Side-chain recognition at the surface of a Hymenobacter YdeI protein

A tryptophan carried on a loop is the most distinctive residue of this site, which also takes in several acidic side chains and a second loop bearing a proline and a phenylalanine. The target is a Hymenobacter protein annotated as Bacteriocin-protection, YdeI or OmpD-Associated, and the sequence used may be one domain of it. The binder is a helical miniprotein of 75 residues.

Target sequence: MSDSSEQRFEATLELDSTDGGVLIVMPFDVPTVFAPQRAPFHVRGTLDGFPFRLTLIQNKEGEYTLPVNKQLRNTINKSWTSDVQVVIGLDIDEGPMELPEDLERVLRTAGMRSKFDALAYPHRREYVQWIERAKKPETRTRRVQEALELISAGKKLG

Starting binder: SRRLTGAQKAAVAEARRWHKEPLRSGAGTYAEVAADLFAFMNELIKDLSPAEKAPVRKEYTQAALELSQRNEAQQ

Predicted complex (target, then binder):
């Protein structure tokens, strides 16, 4: 089944008047379309067929924007004022996001599951992979506890 | 979109008037021109949905580009 919240549209690359960054303003009501997910909105898709995985940024007016860095612009060979074809959806069903039972239990018991889920996908994957690579049970138990401590403190693994 | 509301049409018409005006002294970069235009645009369209704002934003972005290029040519 395709993701029913996925959006496809043509948009114009804009310059942010405050910092000069290049961005696309989302032409749909992001919280409504991506419900029940809440900010931050981690997204993936394509710009003119080239893939991206990014997090939406909210501007002063409350609108959601997709930052389009220089590498992406060079890849699609376009600059601000150009139109691009956008495919975009939530980046929440990626890779090994089924948590090991011991990690899930510890996070749930400590009330930290939502804080873990708010991490960007690469950071979530790093925690899961780090824990699963432990060969000894004592090492695994220590890594689960260390993960909880880092997530609680707002820190990343490594 | 194919159909513009009265508010969208008014905002687009105002963008067209902006590109006919001389730029103020010291407002030569895109960022400076865009700041003036988008501040004005945001007040005009603040109650529109994101989908309704998109075509207006495109017109204002083009107007800002045209004004910044015209200002450069007048140096």
């Amino acid at each position: 089944m395709s993701d029913s919240s996925e959006q496809r549209f043509e948009a114009t690359l804009e310059l942010d008047s405050t910092d000069g960054g290049v961005l696309i303003v989302m032409p749909f009501d992001v919280p409504t379309v991506f419900a029940p997910q809440r900010a931050p909105f981690h997204v993936r898709g394509t710009l003119d067929g080239f893939p991206f995985r990014l997090t939406l940024i909210q501007n002063k007016e409350g609108e959601y924007t997709l930052p389009v860095n220089k590498q992406l612009r060079n890849t699609i060979n376009k600059s601000w004022t150009s139109d691009v074809q956008v495919v975009i959806g939530l980046d929440i069903d990626e890779g090994p996001m089924e948590l090991p039972e011991d990690l899930e239990r510890v996070l749930r018991t400590a009330g930290m599951r939502s804080k873990f889920d708010a991490l960007a996908y690469p950071h979530r994957r790093e925690y899961v992979q780090w824990i699963e690579r432990a060969k000894k049970p004592e090492t695994r138990t220590r890594r689960v506890q260390e993960a909880l401590e880092l997530i609680s403190a707002g820190k990343k693994l490594g | 979109s194919r159909r513009l509301t009265g508010a969208q049409k008014a905002a687009v018409a105002e963008a067209r008037r902006w590109h006919k005006e001389p730029l103020r002294s010291g407002a030569g970069t895109y960022a400076e021109v865009a700041a003036d235009l988008f501040a004005f645009m945001n007040e005009l369209i603040k109650d529109l949905s994101p989908a309704e704002k998109a075509p207006v934003r495109k017109e204002y972005t083009q107007a800002a580009l045209e004004l910044s290029q015209r200002n450069e040519a007048q140096q």

All structures and binding effects here are computed predictions, and experiments might show otherwise. The starting binder meets the target mainly through its third helix, with support from the second. Each trial makes one or more substitutions in the template, meaning the best design so far, and is judged against it.

Trial 1 makes A54I in the third helix, where the alanine only grazes the target's P27. According to the structural model, the substitution decreases binding, and the template is kept. The variant cannot be placed on the target with confidence, so its contacts are unknown. There may be too little room for a branched side chain so close to the target's loop.

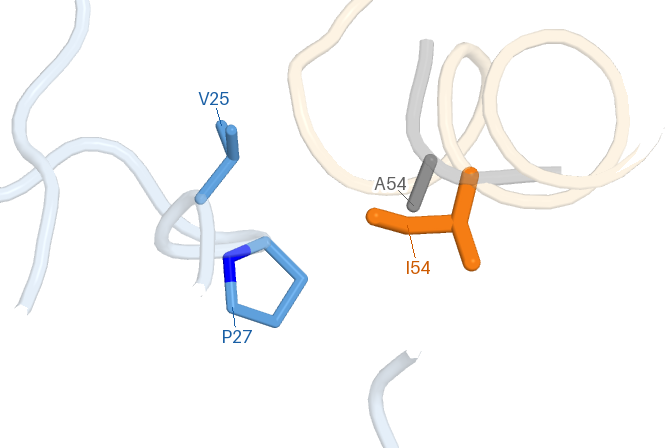
A54I is shown beside target V25 and P27, with the old side chain in gray, the new one in orange and the target's residues in blue. Here and below, any dashes link polar atoms that lie close in one sampled model; only those that persist from model to model count as bonds in the text.

Trial 2 makes Y30L + K58Y. Y30, in the second helix, rests against the target's L15 and W80, while K58, in the third, forms a salt bridge with the target's D83. The pair is expected to leave the binder holding less tightly, and it is not adopted. No reliable bound arrangement emerges. An aromatic contact and a charge pair are removed together, so either loss could be responsible.

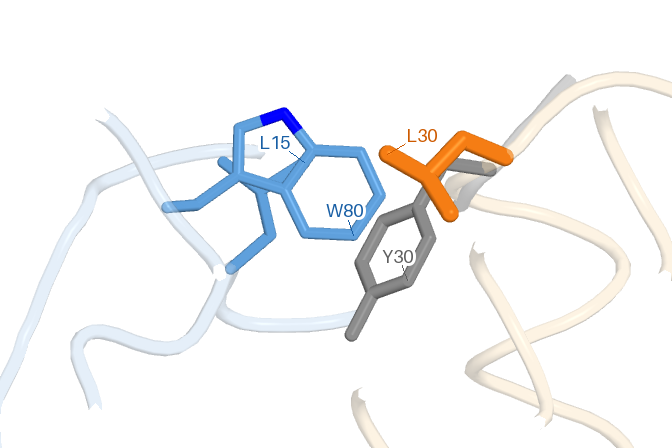
Y30L is shown with target L15 and W80, the variant being laid onto the earlier design's pose.

Trial 3 makes L65G, removing a third-helix side chain that lies against the target's W80 and T81. The predicted effect on binding is strongly favorable, and the variant becomes the template. Glycine hardly reaches those two residues, but its neighbors gain contacts: T61 meets the target's T12, Q62 forms a hydrogen bond to the backbone of target T81, and A64 settles against target W80. Y30 meanwhile loses its hold on target L15 and W80. Glycine usually costs a helix some stability, so a plausible reading is that the leucine props the helix away from the surface, and that a closer fit more than repays the cost.

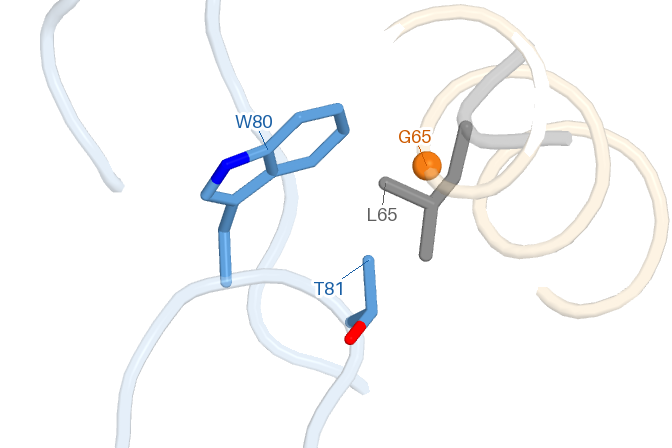
L65G is shown with target W80 and T81.

Trial 4 makes K58N, replacing the lysine paired with the target's D83. According to the structural model, binding decreases greatly, and the lysine stays. The asparagine forms a hydrogen bond to the target's T12, but the salt bridge is gone. A short, neutral amide appears to be a poor exchange for a long side chain that brings positive charge to the carboxylate.

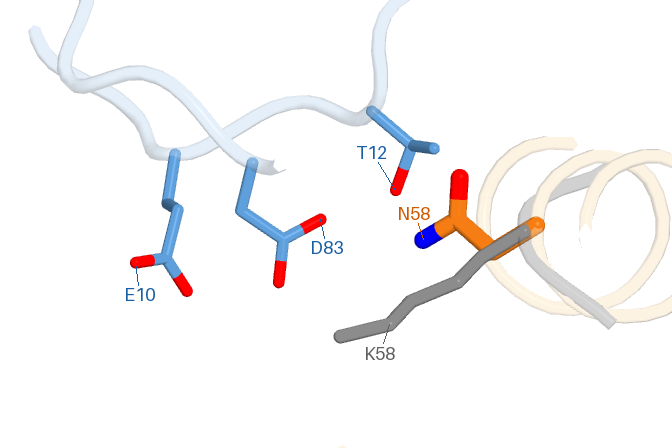
K58N is shown with target E10, T12 and D83.

Trial 5 makes T61Y + Q62S in the third helix. T61 nestles among the target's T12, W80 and T81, and Q62 bonds to the backbone of that same T81. The binder is predicted to hold far less tightly, and the template stands. Its position on the target becomes uncertain. Tyrosine may crowd the threonine's niche and serine may fall short of the backbone, but this trial cannot separate the two effects.

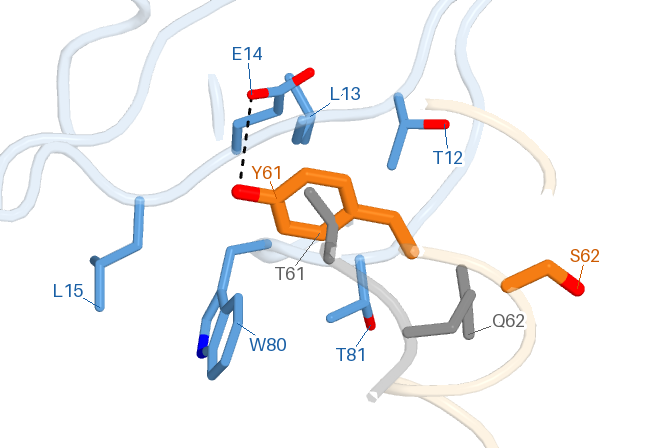
T61Y + Q62S is shown with target T12, L13, E14, L15, W80 and T81.

Trial 6 makes T61H, changing only the threonine that touches target T12, W80 and T81. The computed effect is strongly unfavorable, and threonine is retained. Histidine instead lies against the target's E14 and forms a hydrogen bond with it. Y30 regains contact with target W80, while Q62 loses its backbone bond. This partly reverses the rearrangement seen with L65G, suggesting that the ring disturbs the close seating of the helix.

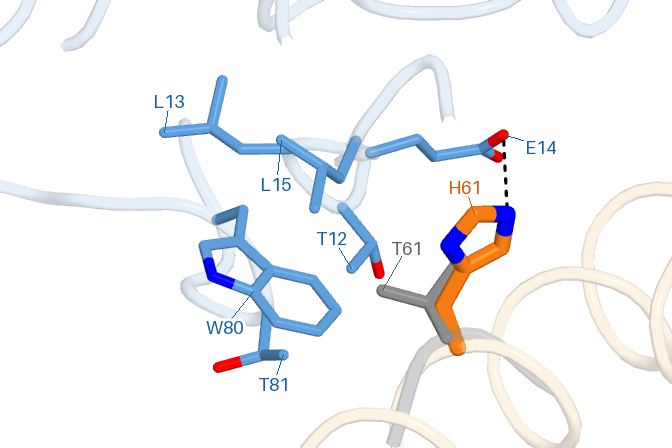
T61H is shown with target residues T12 through L15, W80 and T81.

Trial 7 makes A64L, enlarging a third-helix residue that touches the target's W80. According to the structural model, binding is essentially unaffected, so the template does not change. Leucine keeps the tryptophan contact, and F38 in the binder's second helix now meets the target's S17. The position seems to have room for a larger nonpolar group without clearly rewarding it.

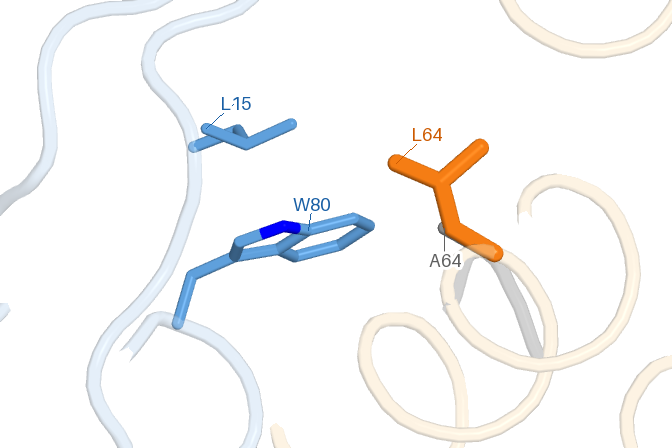
A64L is shown with target L15 and W80.

Trial 8 makes A63I + A64L. The binder's A63 has no lasting contact with the target, whereas its neighbor A64 touches target W80. The pair is expected to leave the binder holding more tightly, and both substitutions enter the template. L64 and F38 make the contacts seen in trial 7, and I63 finds no steady partner. Since A64L alone changes little, the gain appears to require the isoleucine, acting alone or with the leucine. The contacts do not show how.

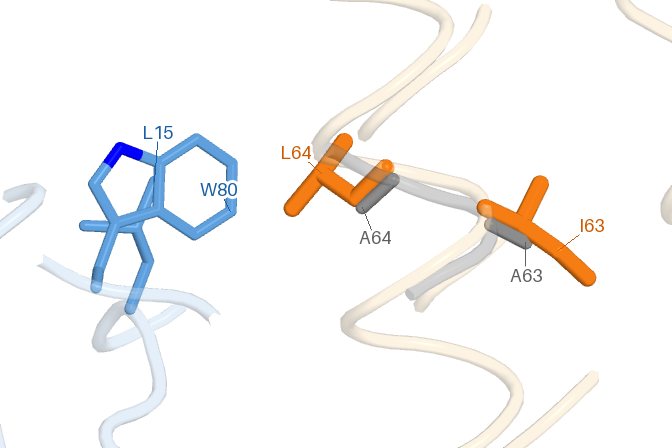
A63I + A64L is shown with target L15 and W80.

Trial 9 makes I45T in the second helix, where the isoleucine just brushes the target's E63. The predicted effect is unfavorable, and isoleucine stays. Threonine makes no persistent contact with the target. So faint a lost contact explains little, and the smaller, more polar residue may instead weaken packing within the binder.

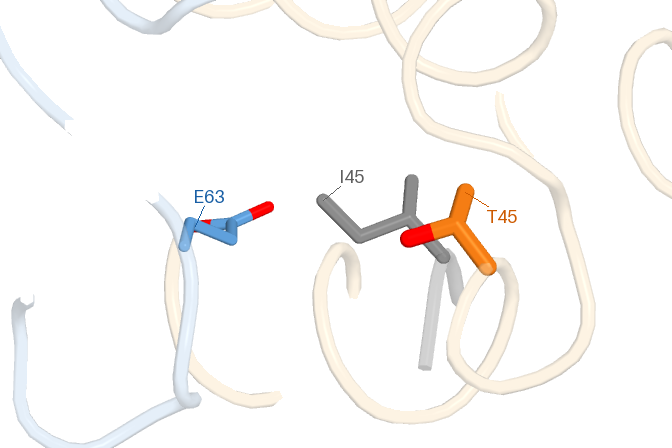
I45T is shown with target E63.

Trial 10 makes P50D near the start of the third helix, where the proline ring lies against the target's P27 and F28. According to the structural model, binding decreases sharply, and the template is kept. No dependable pose is found. Aspartate probably suits this nonpolar patch badly, since its charge is costly to shield from water, and the target's nearby D29 and E63 may also repel it.

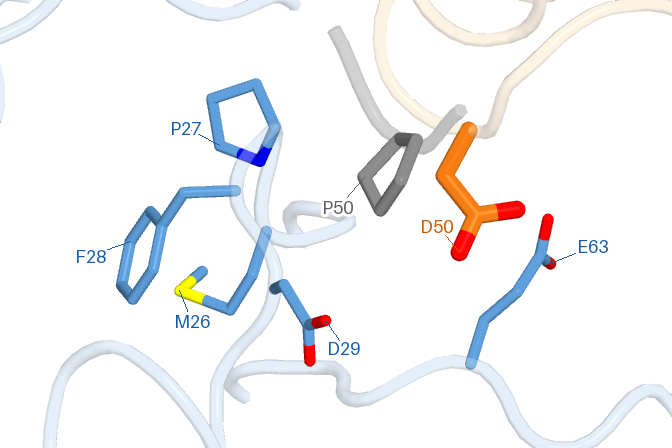
P50D is shown with target M26, P27, F28, D29 and E63, the variant being laid onto the earlier design's pose.

Trial 11 makes A51G at the adjacent position, whose backbone forms a hydrogen bond with the backbone of target P27. The binder is predicted to hold about as tightly as before, and alanine is retained. Glycine makes the same bond. An interaction between main-chain atoms presumably has little need of the methyl group.

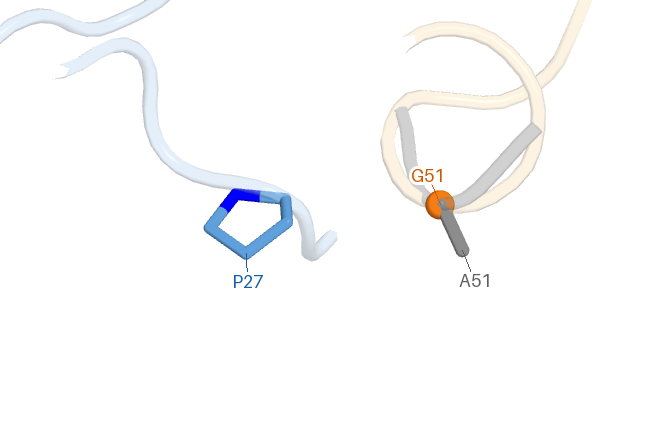
A51G is shown with target P27.

Trial 12 makes W18K + F40N, in the first and second helices respectively. Neither aromatic residue is in steady contact with the target. The computed effect on binding is favorable, and both substitutions are carried forward. The new residues also lack steady contacts, so the interface offers no explanation. Exchanging large nonpolar groups for polar ones may alter how the binder's own helices settle, but neither change can be credited separately.

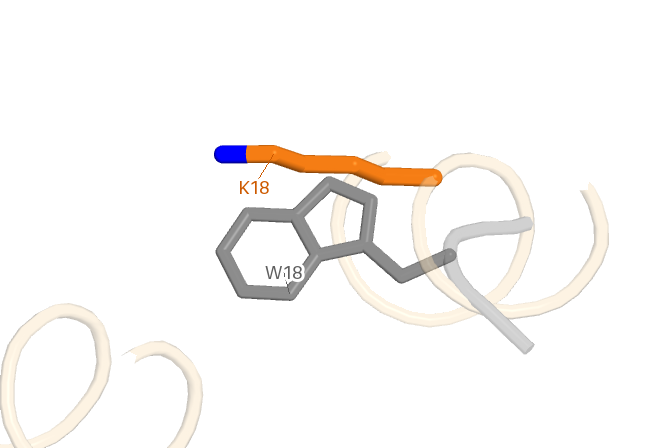
W18K is shown, with no target residue close enough to be drawn.

Trial 13 makes K53R + K58R, at third-helix lysines that form salt bridges with the target's E63 and D83 respectively. According to the structural model, binding is about unchanged, and the lysines remain. Both bridges survive, with R53 also leaning on target E63 and R58 on target T12. Taken with K58N, this suggests that a positive charge with enough reach matters more than the group that carries it.

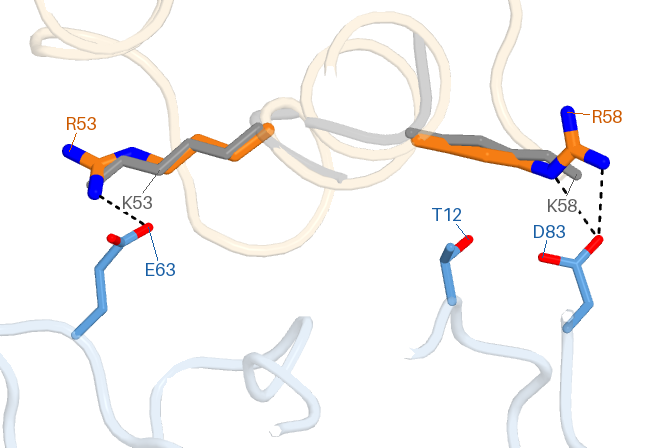
K53R + K58R is shown with target T12, E63 and D83.

Trial 14 makes R2P in the loop at the binder's amino terminus, where the arginine has no regular partner on the target. The variant is expected to bind about as tightly, and it is not adopted. Proline has no partner either, and its restricted backbone is probably easy to accommodate outside a helix.

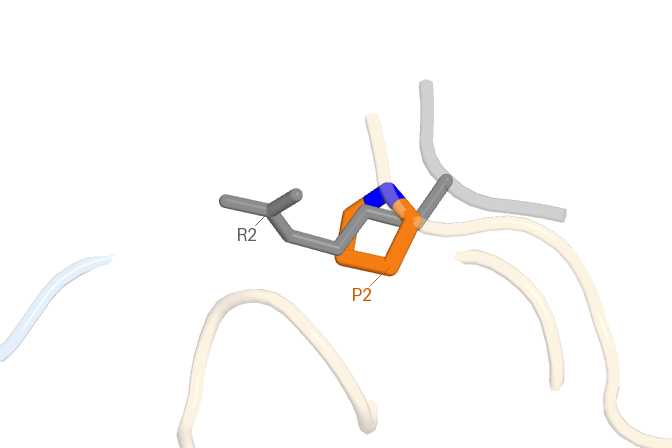
R2P is shown, with no target residue near enough to appear.

Trial 15 makes K20I at a first-helix position without sustained target contact. The predicted effect is essentially null, and the template stands. Isoleucine likewise stays out of the interface. Elsewhere L64 picks up a contact with the target's L15, which seems to bring no clear benefit here.

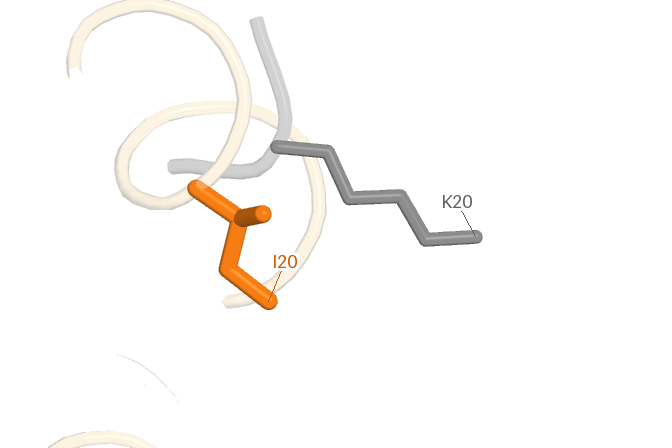
K20I is shown, with no target residue within drawing range.

Trial 16 makes T61W. In the current template the threonine touches the target's T12, E14, W80 and T81. According to the structural model, the substitution decreases binding, and threonine stays. The new indole forms a hydrogen bond to target E14 and lies against target E14, L15 and W80. However, the binder's F38, N42 and R57 lose their packing against target S17, E61 and E14 respectively. As with histidine, a ring appears to win local contacts at the expense of the fit elsewhere.

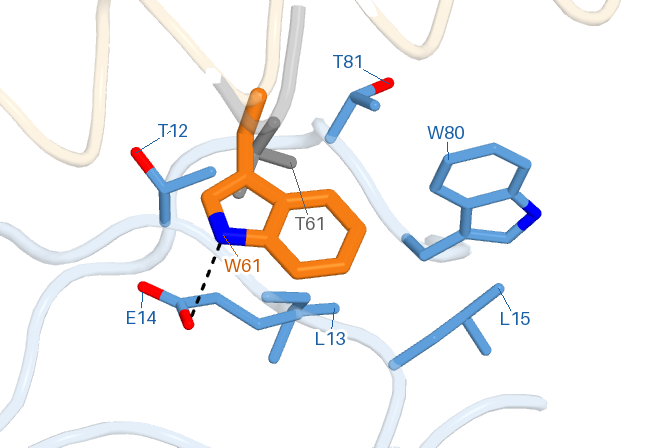
T61W is shown with target T12, L13, E14, L15, W80 and T81.

Trial 17 makes K53M, replacing the lysine that pairs with the target's E63. The binder is predicted to hold much less tightly, and lysine is kept. The modelled complex is too uncertain for contacts to be assigned. Methionine has much of lysine's length and flexibility but no charge, so loss of the salt bridge is the likely cause, in keeping with the tolerance of arginine here.

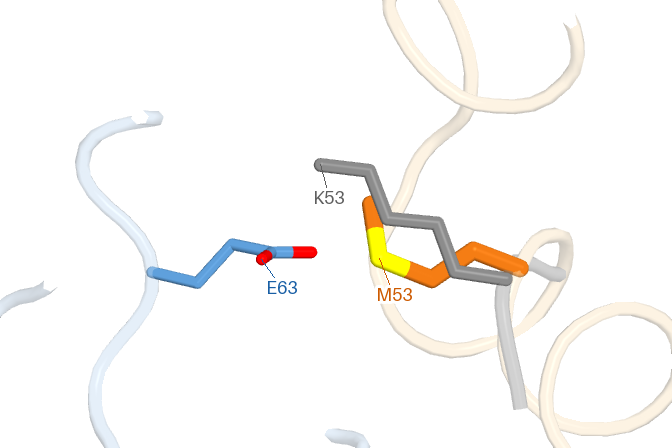
K53M is shown with target E63.

Trial 18 makes R70I toward the far end of the third helix, where the arginine has no steady contact with the target. The computed effect is favorable, and the variant becomes the template. Isoleucine does not engage the target either, although L64 gains a contact with target L15. That contact also appears with K20I without benefit, so it is not a sufficient explanation. An indirect effect on the helix is possible.

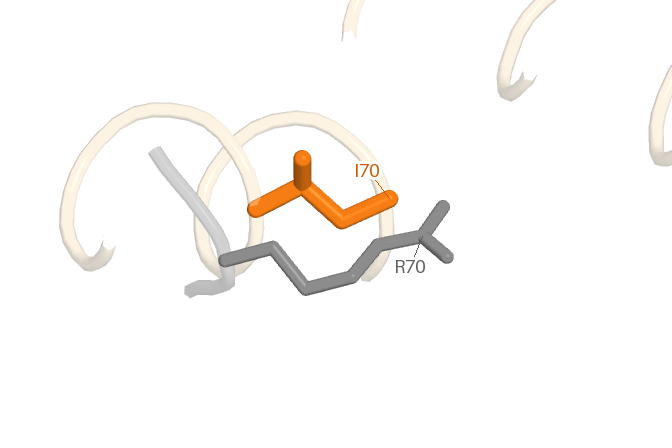
R70I is shown, with no target residue close enough to be included.

The design from trial 18 is the best of the series. It carries W18K + F40N + A63I + A64L + L65G + R70I, its predicted binding ranks far above that of the starting binder, and its interface is modelled with confidence.

Final binder: SRRLTGAQKAAVAEARRKHKEPLRSGAGTYAEVAADLFANMNELIKDLSPAEKAPVRKEYTQILGELSQINEAQQ

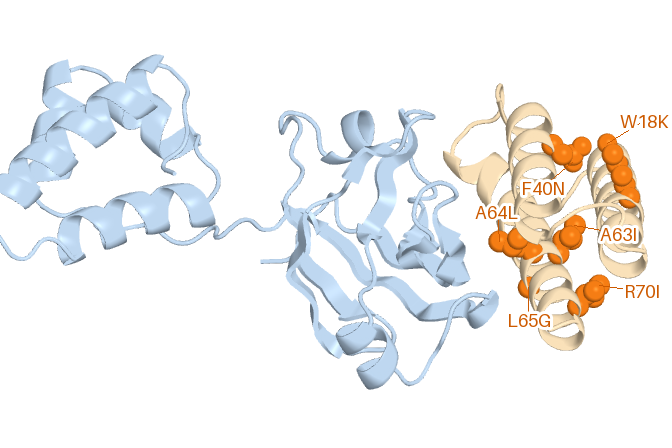
The whole final complex is shown with the target in pale blue, the binder in pale orange and the side chains that differ from the start as orange spheres.

The predictions favor a binder that lays one helix closely along the target, from the P27 loop to W80. At one end, the binder's P50 supplies a nonpolar ring for target P27 and F28, and position 51 supplies a backbone hydrogen bond with either alanine or glycine. In the middle, positions 53 and 58 call for lysine or arginine to meet target E63 and D83. The binder's R57, which is never varied, bridges target E14 and E63 and rests on target V25.

Around the target's W80, the predictions favor compact residues at binder positions 61 and 65, namely threonine and glycine, with Q62 reaching the backbone of target T81. Position 64 accepts alanine or leucine against the tryptophan, which S68 also touches in the final design. From the second helix, F38 and N42 add contacts with target S17 and E61. Changes outside the interface can help as well, though the contacts do not reveal why.

The models argue against removing the positive charge at binder position 53 or 58, placing an acid at 50, exchanging I45 for threonine, or putting bulky side chains at 54, 61 or 65. On this surface, a new contact appears to be worth little if it unseats the rest of the helix.